# Mutating a minibinder against a Lacal_2735 family protein

A phenylalanine stands out at the binding site of this target, a bacterial Lacal_2735 family protein. Its ring belongs to a largely nonpolar patch bordered by charged side chains, and a 94-residue helical minibinder lies across it.

Target sequence: MTKKQAEQFNKMRAALLRISKMYQTPAQLRKSSKSQFGLDYEEALEMTYENLQSEAAAAVKGVKEVQP

Starting binder sequence: SEKEEILEFLEELRKLVEEAMKKGLSKEEVKEFIEELLKSIDAFKERMKPKDKKFKKLLKELRFKFKLIKNEDDEDSLELLLRSVERIERKVKQ

Computed backbone of the complex, before any changes:
Amino acid sequence: MTKKQAEQFNKMRAALLRISKMYQTPAQLRKSSKSQFGLDYEEALEMTYENLQSEAAAAVKGVKEVQP
Amino acid sequence: SEKEEILEFLEELRKLVEEAMKKGLSKEEVKEFIEELLKSIDAFKERMKPKDKKFKKLLKELRFKFKLIKNEDDEDSLELLLRSVERIERKVKQ
């Protein structure tokens, strides 16, 4: 594994960890979006979705498919 | 303009985060720092009362991300704050 490939792997890994741990489920948002974020459930859900997409897109930017 | 005011505010936030990054804050001090930034965002929103839907949403997004970062208590919290400010700055400029 090259140095560049290792850096890309770690960047993608960090993004996946944030996605898995930092963002709340729809059930959690339904219970607490107002108290935690000051957002209605629908606002918080939309914003979560947009941020998850953005996290994923940024993490894979410029990463090339590897051949076996 | 609303654009110029939000960009000035974001620049102030960026400088505060960059200064905090130099201080070697404990995790608890970082949480307190983020809470102060959240208060600043709320005060700015109340003072400016943006009418543009894009800018309203971007300020909500900034606050949302800062709250998530505070709750996660990550070792890289200050770097994540900085990235969030920069991302919102780019969206304001679009």
């Amino acid at each position: 594994m090259t140095k560049k490939q290792a850096e890309q792997f770690n960047k993608m890994r960090a993004a996946l960890l944030r996605i898995s741990k930092m963002y709340q489920t729809p059930a959690q948002l339904r219970k607490s979006s107002k108290s935690q974020f000051g957002l209605d459930y629908e606002e918080a859900l939309e914003m979560t979705y947009e941020n998850l997409q953005s996290e994923a897109a940024a993490a894979v930017k410029g990463v090339k498919e590897v051949q076996p | 303009s609303e654009k110029e005011e939000i960009l000035e505010f974001l620049e102030e936030l960026r400088k505060l985060v960059e200064e905090a990054m130099k201080k070697g804050l404990s995790k608890e001090e970082v949480k307190e720092f983020i809470e102060e930034l959240l208060k600043s965002i709320d005060a700015f929103k109340e003072r400016m009362k943006p009418k543009d839907k894009k800018f309203k949403k971007l300020l909500k997004e900034l606050r949302f991300k800062f709250k998530l970062i505070k709750n996660e208590d990550d070792e890289d919290s200050l770097e994540l704050l900085l990235r969030s400010v920069e991302r919102i700055e780019r969206k304001v400029k679009q």

Binder helix 3 covers that phenylalanine, F37, along with target M22, Y23, L39 and M47, while helix 4 reaches target R18 and S54. All structures and outcomes here are computed rather than measured, so real binding may differ. Each mutant is made from, and compared with, the best design so far, called the parent.

## L68→R and E72→D

Together, L68→R and E72→D are predicted to be tolerated, with no gain, so the parent stays. In helix 3, binder L68 rests against target M22, Y23 and F37. Arginine keeps M22 and F37, probably through its hydrocarbon stem, while the shorter D72 lets go of M22. New salt bridges from binder K65, R87 and K91 to target E50 may offset the losses.

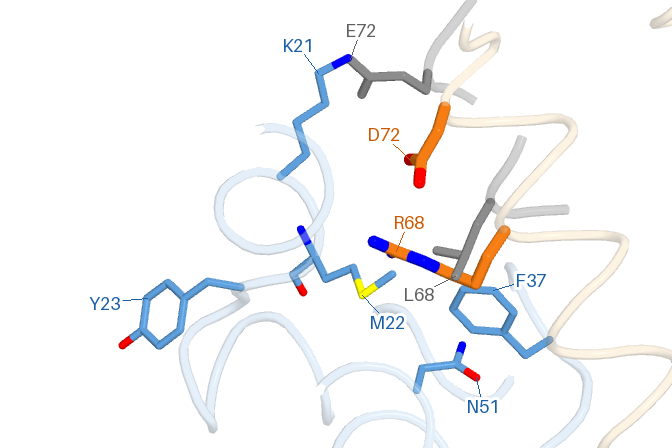
L68→R and E72→D near target M22, Y23 and F37, with old side chains gray, new ones orange and target residues blue. In every panel, a dashed line is a polar contact in that particular model; the discussion ignores those that don't recur across predictions.

## K57→G and R63→T

The pair K57→G and R63→T is predicted to be damaging and is dropped. Binder K57 forms salt bridges with target E46 and E50, whereas glycine only grazes M47. T63 loses the arginine's faint contact with target Q36, F37 and G38. Lost charge pairing and glycine's poor helix propensity are plausible causes, though neither mutation is isolated.

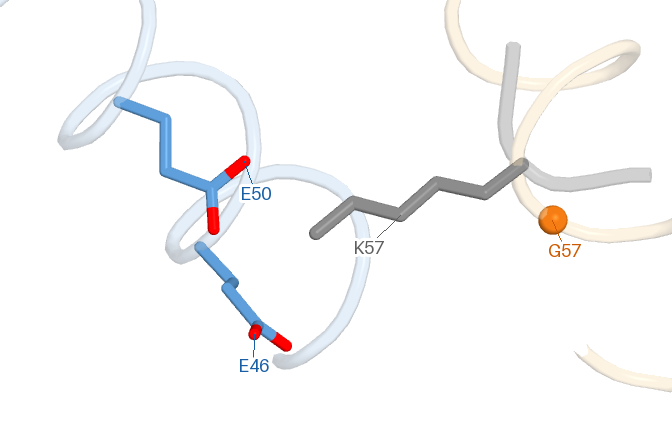
K57→G beside target E46 and E50.

## E61→L and L68→K

Combining E61→L with L68→K is predicted to be severely damaging, and the parent stands. Originally, binder E61 brushes target M47 and N51, and L68 covers M22, Y23 and F37. The mutant cannot be placed reliably on the target, so it offers no contacts to explain the result.

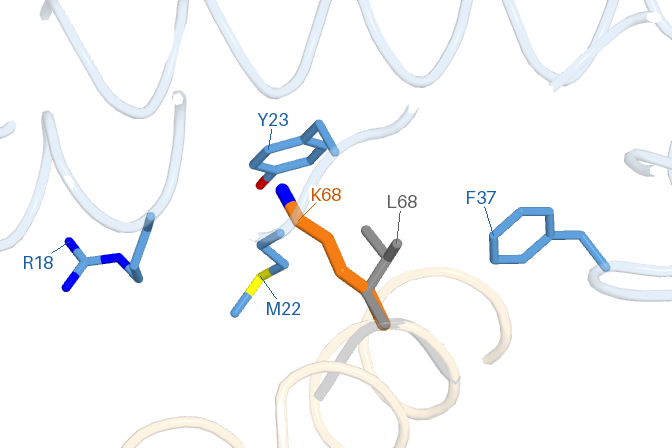
L68→K laid onto the parent's pose, with target R18, M22, Y23 and F37.

## K67→I and E72→Q

K67→I with E72→Q is predicted to be advantageous, and this mutant becomes the parent. Binder K67 lies against target Q36 and F37, while isoleucine contacts just F37. Position 72 stays on target M22. Both mutations remove a charge beside a nonpolar target residue, which may explain the gain, but the credit cannot be divided.

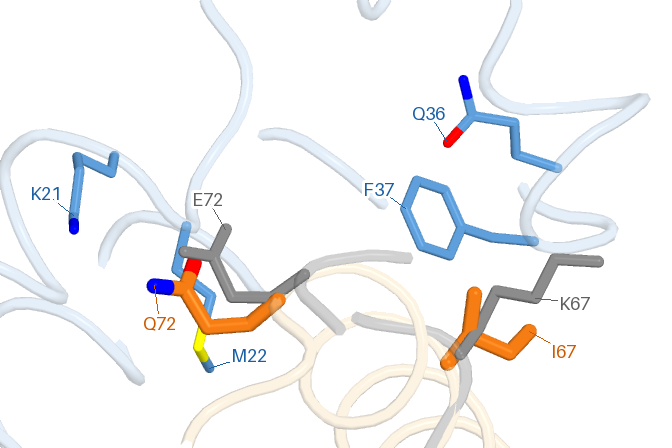
K67→I and E72→Q with target K21, M22, Q36 and F37.

## K65→E and L68→S

The prediction for K65→E with L68→S is damaging, so neither is kept. Binder position 65 still touches target N51 but loses its hydrogen bond to it. Serine scarcely reaches target F37, leaving uncovered the M22 and Y23 surface that leucine occupies. A new salt bridge from binder R83 to target E55 apparently cannot compensate.

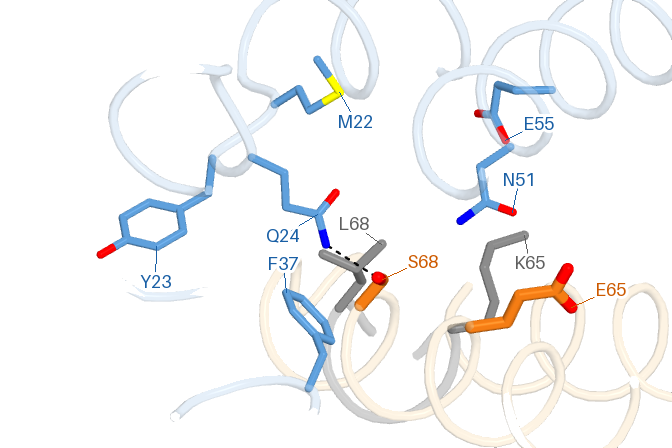
L68→S and K65→E near target M22, Y23, F37, N51 and E55.

## K57→R

On its own, K57→R is predicted to be neutral, leaving the parent unchanged. Arginine preserves the lysine's salt bridges to target E46 and E50 and also leans on M47. The added contact brings no clear benefit here.

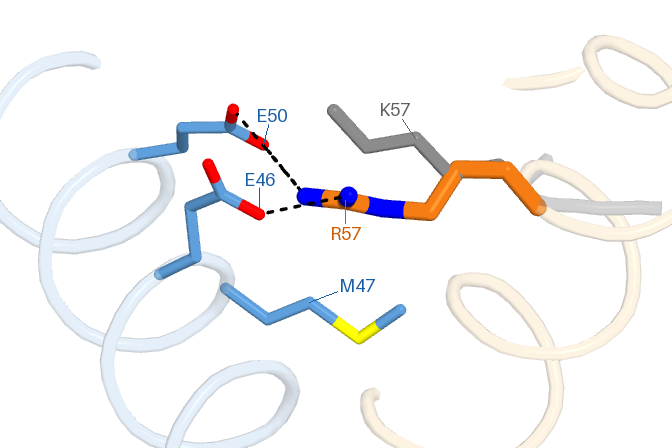
K57→R beside target E46, M47 and E50.

## K57→R and K65→N

When K57→R comes with K65→N, the result is predicted to be advantageous, and both are carried forward. Binder R57 again engages target E46, E50 and M47, and the shorter N65 keeps the hydrogen bond to target N51. In helix 4, binder R87 gains a hydrogen bond to N51, and K91 a salt bridge to E50. Since K57→R alone is neutral, the gain seems to need K65→N, either by itself or in combination.

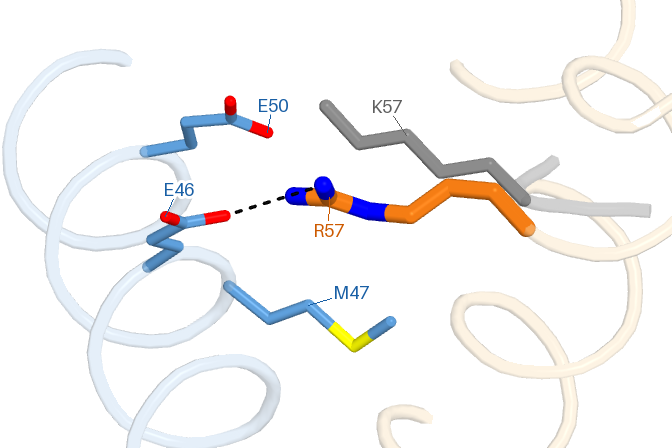
K57→R in the double mutant, with target E46, M47 and E50.

## K60→L, R63→F and Q72→L

Introducing K60→L, R63→F and Q72→L is predicted to be damaging, and the parent is retained. Binder L60 still meets target L39 but cannot form the lysine's salt bridge with E43. F63 trades a hydrogen bond to the target F37 backbone for nonpolar contact. L72 reaches target K21 as well as M22, while binder L68 loses Y23 and F37. Contacts gained here and elsewhere seem a poor exchange for those surrendered.

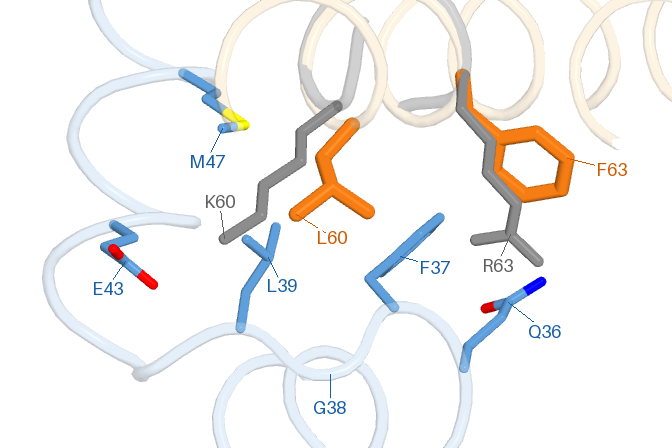
K60→L and R63→F near target F37, G38, L39 and E43.

## I67→L and D74→E

I67→L plus D74→E is predicted to be tolerated, without displacing the parent. Leucine sits on target F37 as isoleucine does, suggesting that either aliphatic shape serves. Binder loop position 74 loses a marginal contact with target R18, which gains a salt bridge to binder D76.

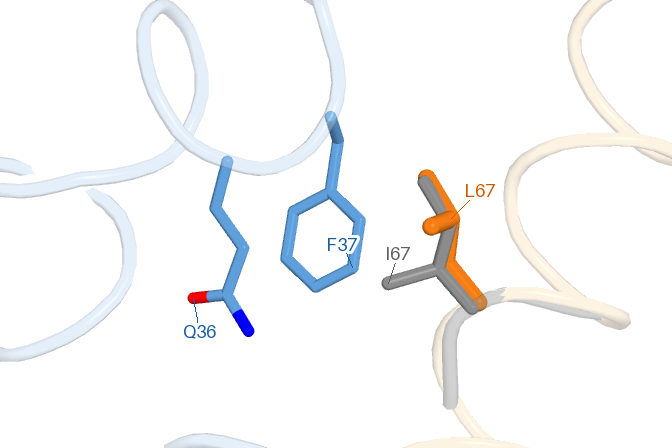
I67→L beside target Q36 and F37.

## K60→I

The single mutation K60→I is predicted to be severely damaging and is discarded. Isoleucine keeps contact with target L39 and adds M47, but the salt bridge to E43 disappears. Lysine probably suits this boundary because its carbon chain lies along L39 while its charged tip reaches the glutamate. Neither isoleucine nor the earlier leucine can do both.

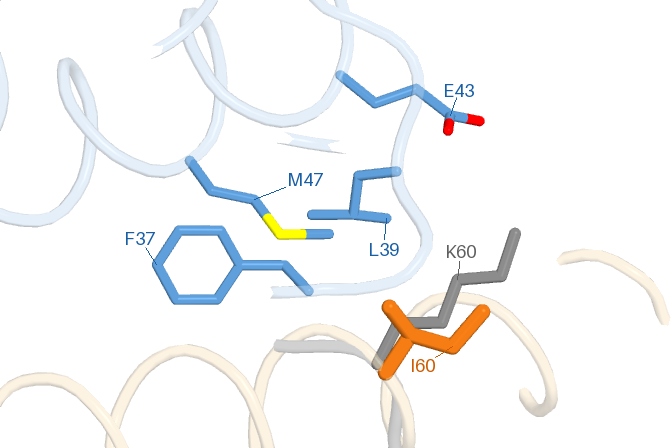
K60→I with target F37, L39, E43 and M47.

## E61→A

E61→A is predicted to be advantageous and joins the parent. Binder E61 touches target M47 but holds its negative charge close to target E50. Alanine keeps the M47 contact without the charge and also favors a helix. Relief of repulsion is the likely explanation, so an interface can improve without gaining a contact.

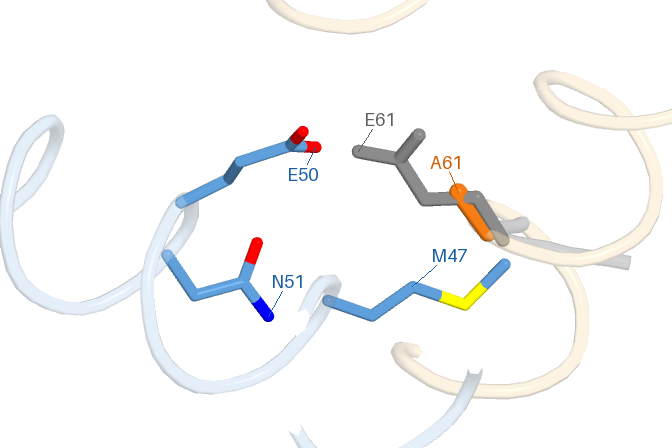
E61→A beside target M47, E50 and N51.

## I67→P and R83→E

Pairing I67→P with R83→E is predicted to be damaging, so both are left behind. Proline still touches target F37, but it lacks the backbone NH that a helix needs. Distortion of helix 3 could explain why binder L68 loses target M22 and the hydrogen bond from binder R63 moves from the target F37 backbone to that of Q36. E83 removes a like charge near target R18 but finds no stable partner.

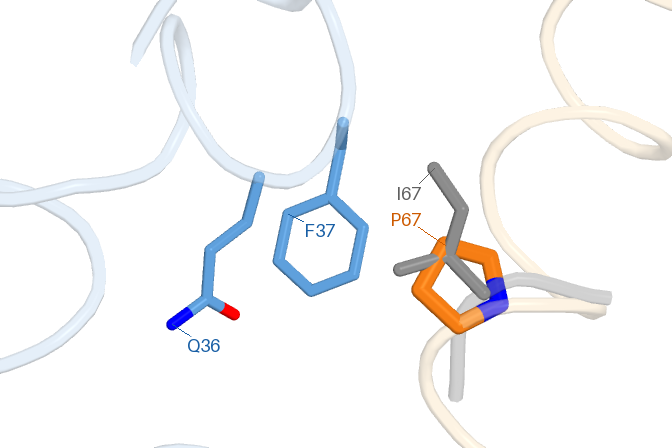
I67→P beside target Q36 and F37.

## R57→Y, L68→F and L80→Y

As a set, R57→Y, L68→F and L80→Y are predicted to be severely damaging, and none is kept. Binder Y57 touches target E46 and M47 and hydrogen bonds to E50, but the arginine's salt bridges are gone. F68 retains target M22 and Y23 while losing F37, and position 80 stays against R18. Lost charge pairing and poorly fitting rings may both contribute.

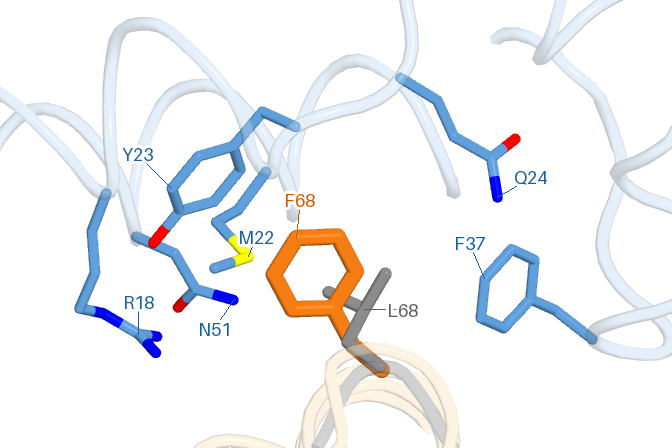
L68→F near target M22, Y23 and F37.

## R57→K and L68→P

A damaging effect is predicted for R57→K with L68→P, and the parent remains. The binder shifts on the target. K57 lies against target E43 instead of pairing with E46 and E50, and P68 keeps only M22. Binder K60 loses its salt bridge to E43, and R63 its hydrogen bond to F37. Lysine serves at position 57 in earlier parents, so the proline within helix 3 is the likelier cause.

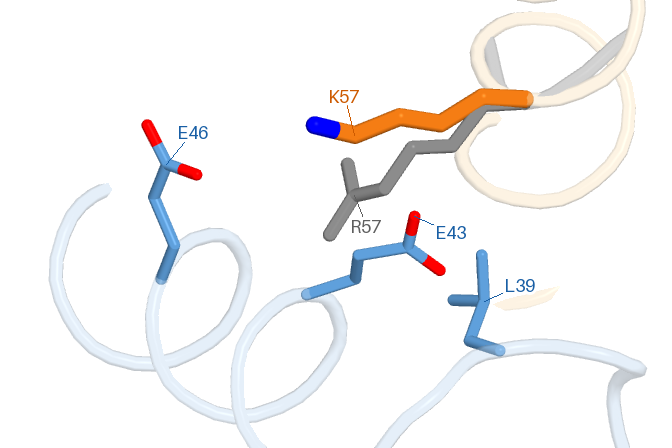
R57→K with the parent laid onto the mutant's pose, near target L39, E43 and E46.

## L80→Q and R83→E

The helix 4 mutations L80→Q and R83→E are predicted to be tolerated but are not adopted. Glutamine rests against target R18 as leucine does. E83 removes the positive charge near R18 without forming a lasting contact. This edge of the site appears permissive.

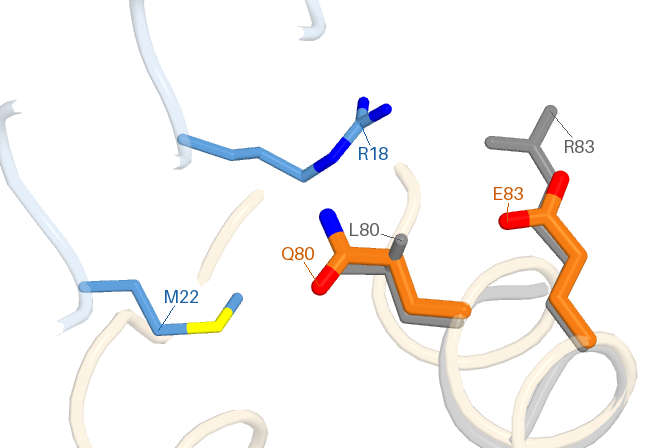
L80→Q and R83→E near target R18 and M22.

## R87→Q

For R87→Q the prediction is neutral, and the parent stays. In this parent, binder R87 only skims target N51 and S54, and glutamine does the same, so there is probably little to gain or lose.

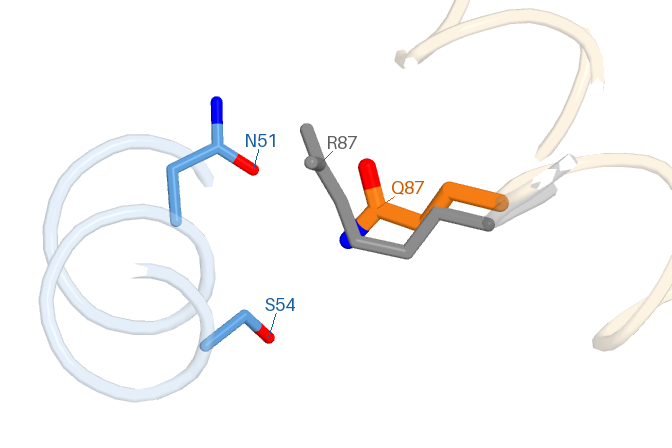
R87→Q beside target N51 and S54.

## F64→Y, N65→K and K91→R

The combination of F64→Y, N65→K and K91→R is predicted to be advantageous and is kept. Binder Y64 preserves the ring's contacts with target F37, L39 and M47 and adds a hydrogen bond to T48, as its hydroxyl allows. The restored K65 exchanges a hydrogen bond to target N51 for a salt bridge with E55. R91 loses a glancing contact with target E50, and binder Q72 gains a hydrogen bond to the target M22 backbone. The new polar contacts plausibly help, but no single mutation can take the credit.

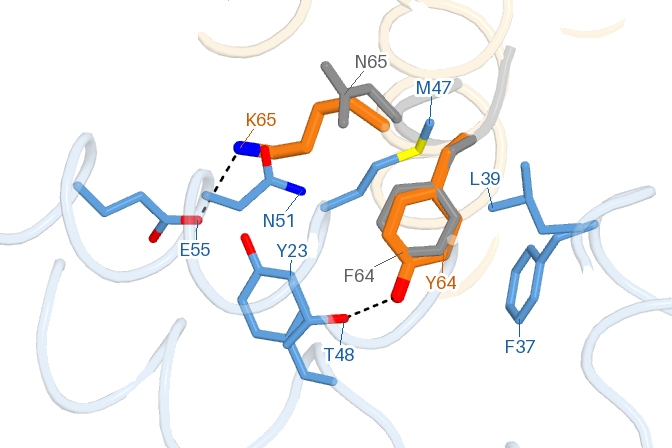
F64→Y and N65→K with target F37, L39, M47, T48, N51 and E55.

## R63→Y, Y64→W and L80→Q

Making R63→Y, Y64→W and L80→Q together is predicted to be severely damaging, so the parent stands. In the parent, binder R63 bonds to the target F37 backbone, Y64 sits among F37, L39, M47 and T48, and L80 meets R18. No dependable arrangement emerges for the mutant. Tryptophan may be too bulky, but there are no contacts to confirm this.

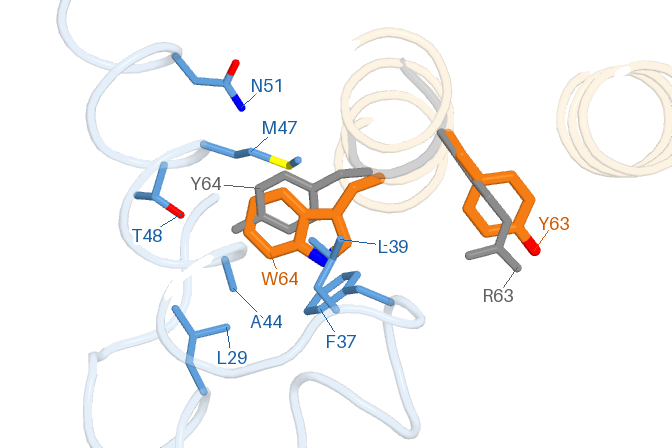
Y64→W and R63→Y laid onto the parent's pose, near target F37, L39, M47 and T48.

## The resulting design

The best design overall carries K57→R, E61→A, F64→Y, K67→I, E72→Q and K91→R. It is predicted to be far better than the start, and its interface is modelled with confidence.

Final binder sequence: SEKEEILEFLEELRKLVEEAMKKGLSKEEVKEFIEELLKSIDAFKERMKPKDKKFKRLLKALRYKFILIKNQDDEDSLELLLRSVERIERRVKQ

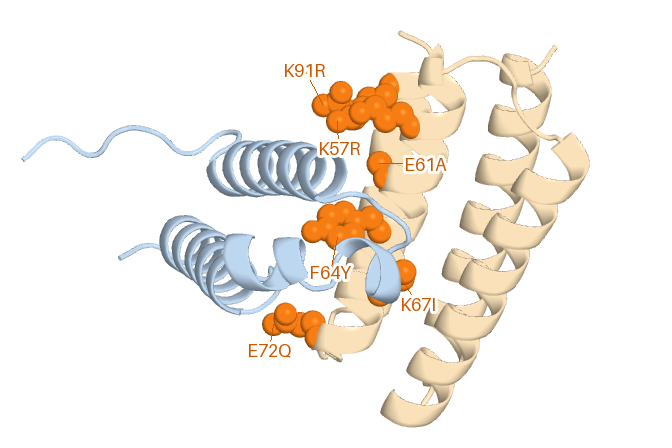
The final complex, with the target pale blue, the binder pale orange and side chains that differ from the start as orange spheres.

## What this target wants from a binder

The predictions favor an interface carried by binder helix 3, with a nonpolar center. Position 64 suits phenylalanine or tyrosine against target F37, L39 and M47, with tyrosine also bonding to T48. Position 67 suits isoleucine or leucine on target F37, and leucine at 68 spans M22, Y23 and F37. Arginine is tolerated at 68, while its other replacements appear only in damaging combinations.

Around this center, the predictions favor complementary polar groups: arginine or lysine at binder 57 for target E46 and E50, lysine at 60 for E43, and a small, uncharged alanine at 61 near E50. Binder R63 and Q72 bond to the target backbone, and position 65 can use asparagine for target N51 or lysine for E55. Helix 4 appears more forgiving.

The clearest things to avoid, each seen in a single mutant, are trading the charge of binder K60 for a nonpolar side chain and leaving glutamate at 61. With less certainty, the predictions also disfavor glycine or proline in helix 3 and the introduction of several larger aromatic side chains at once.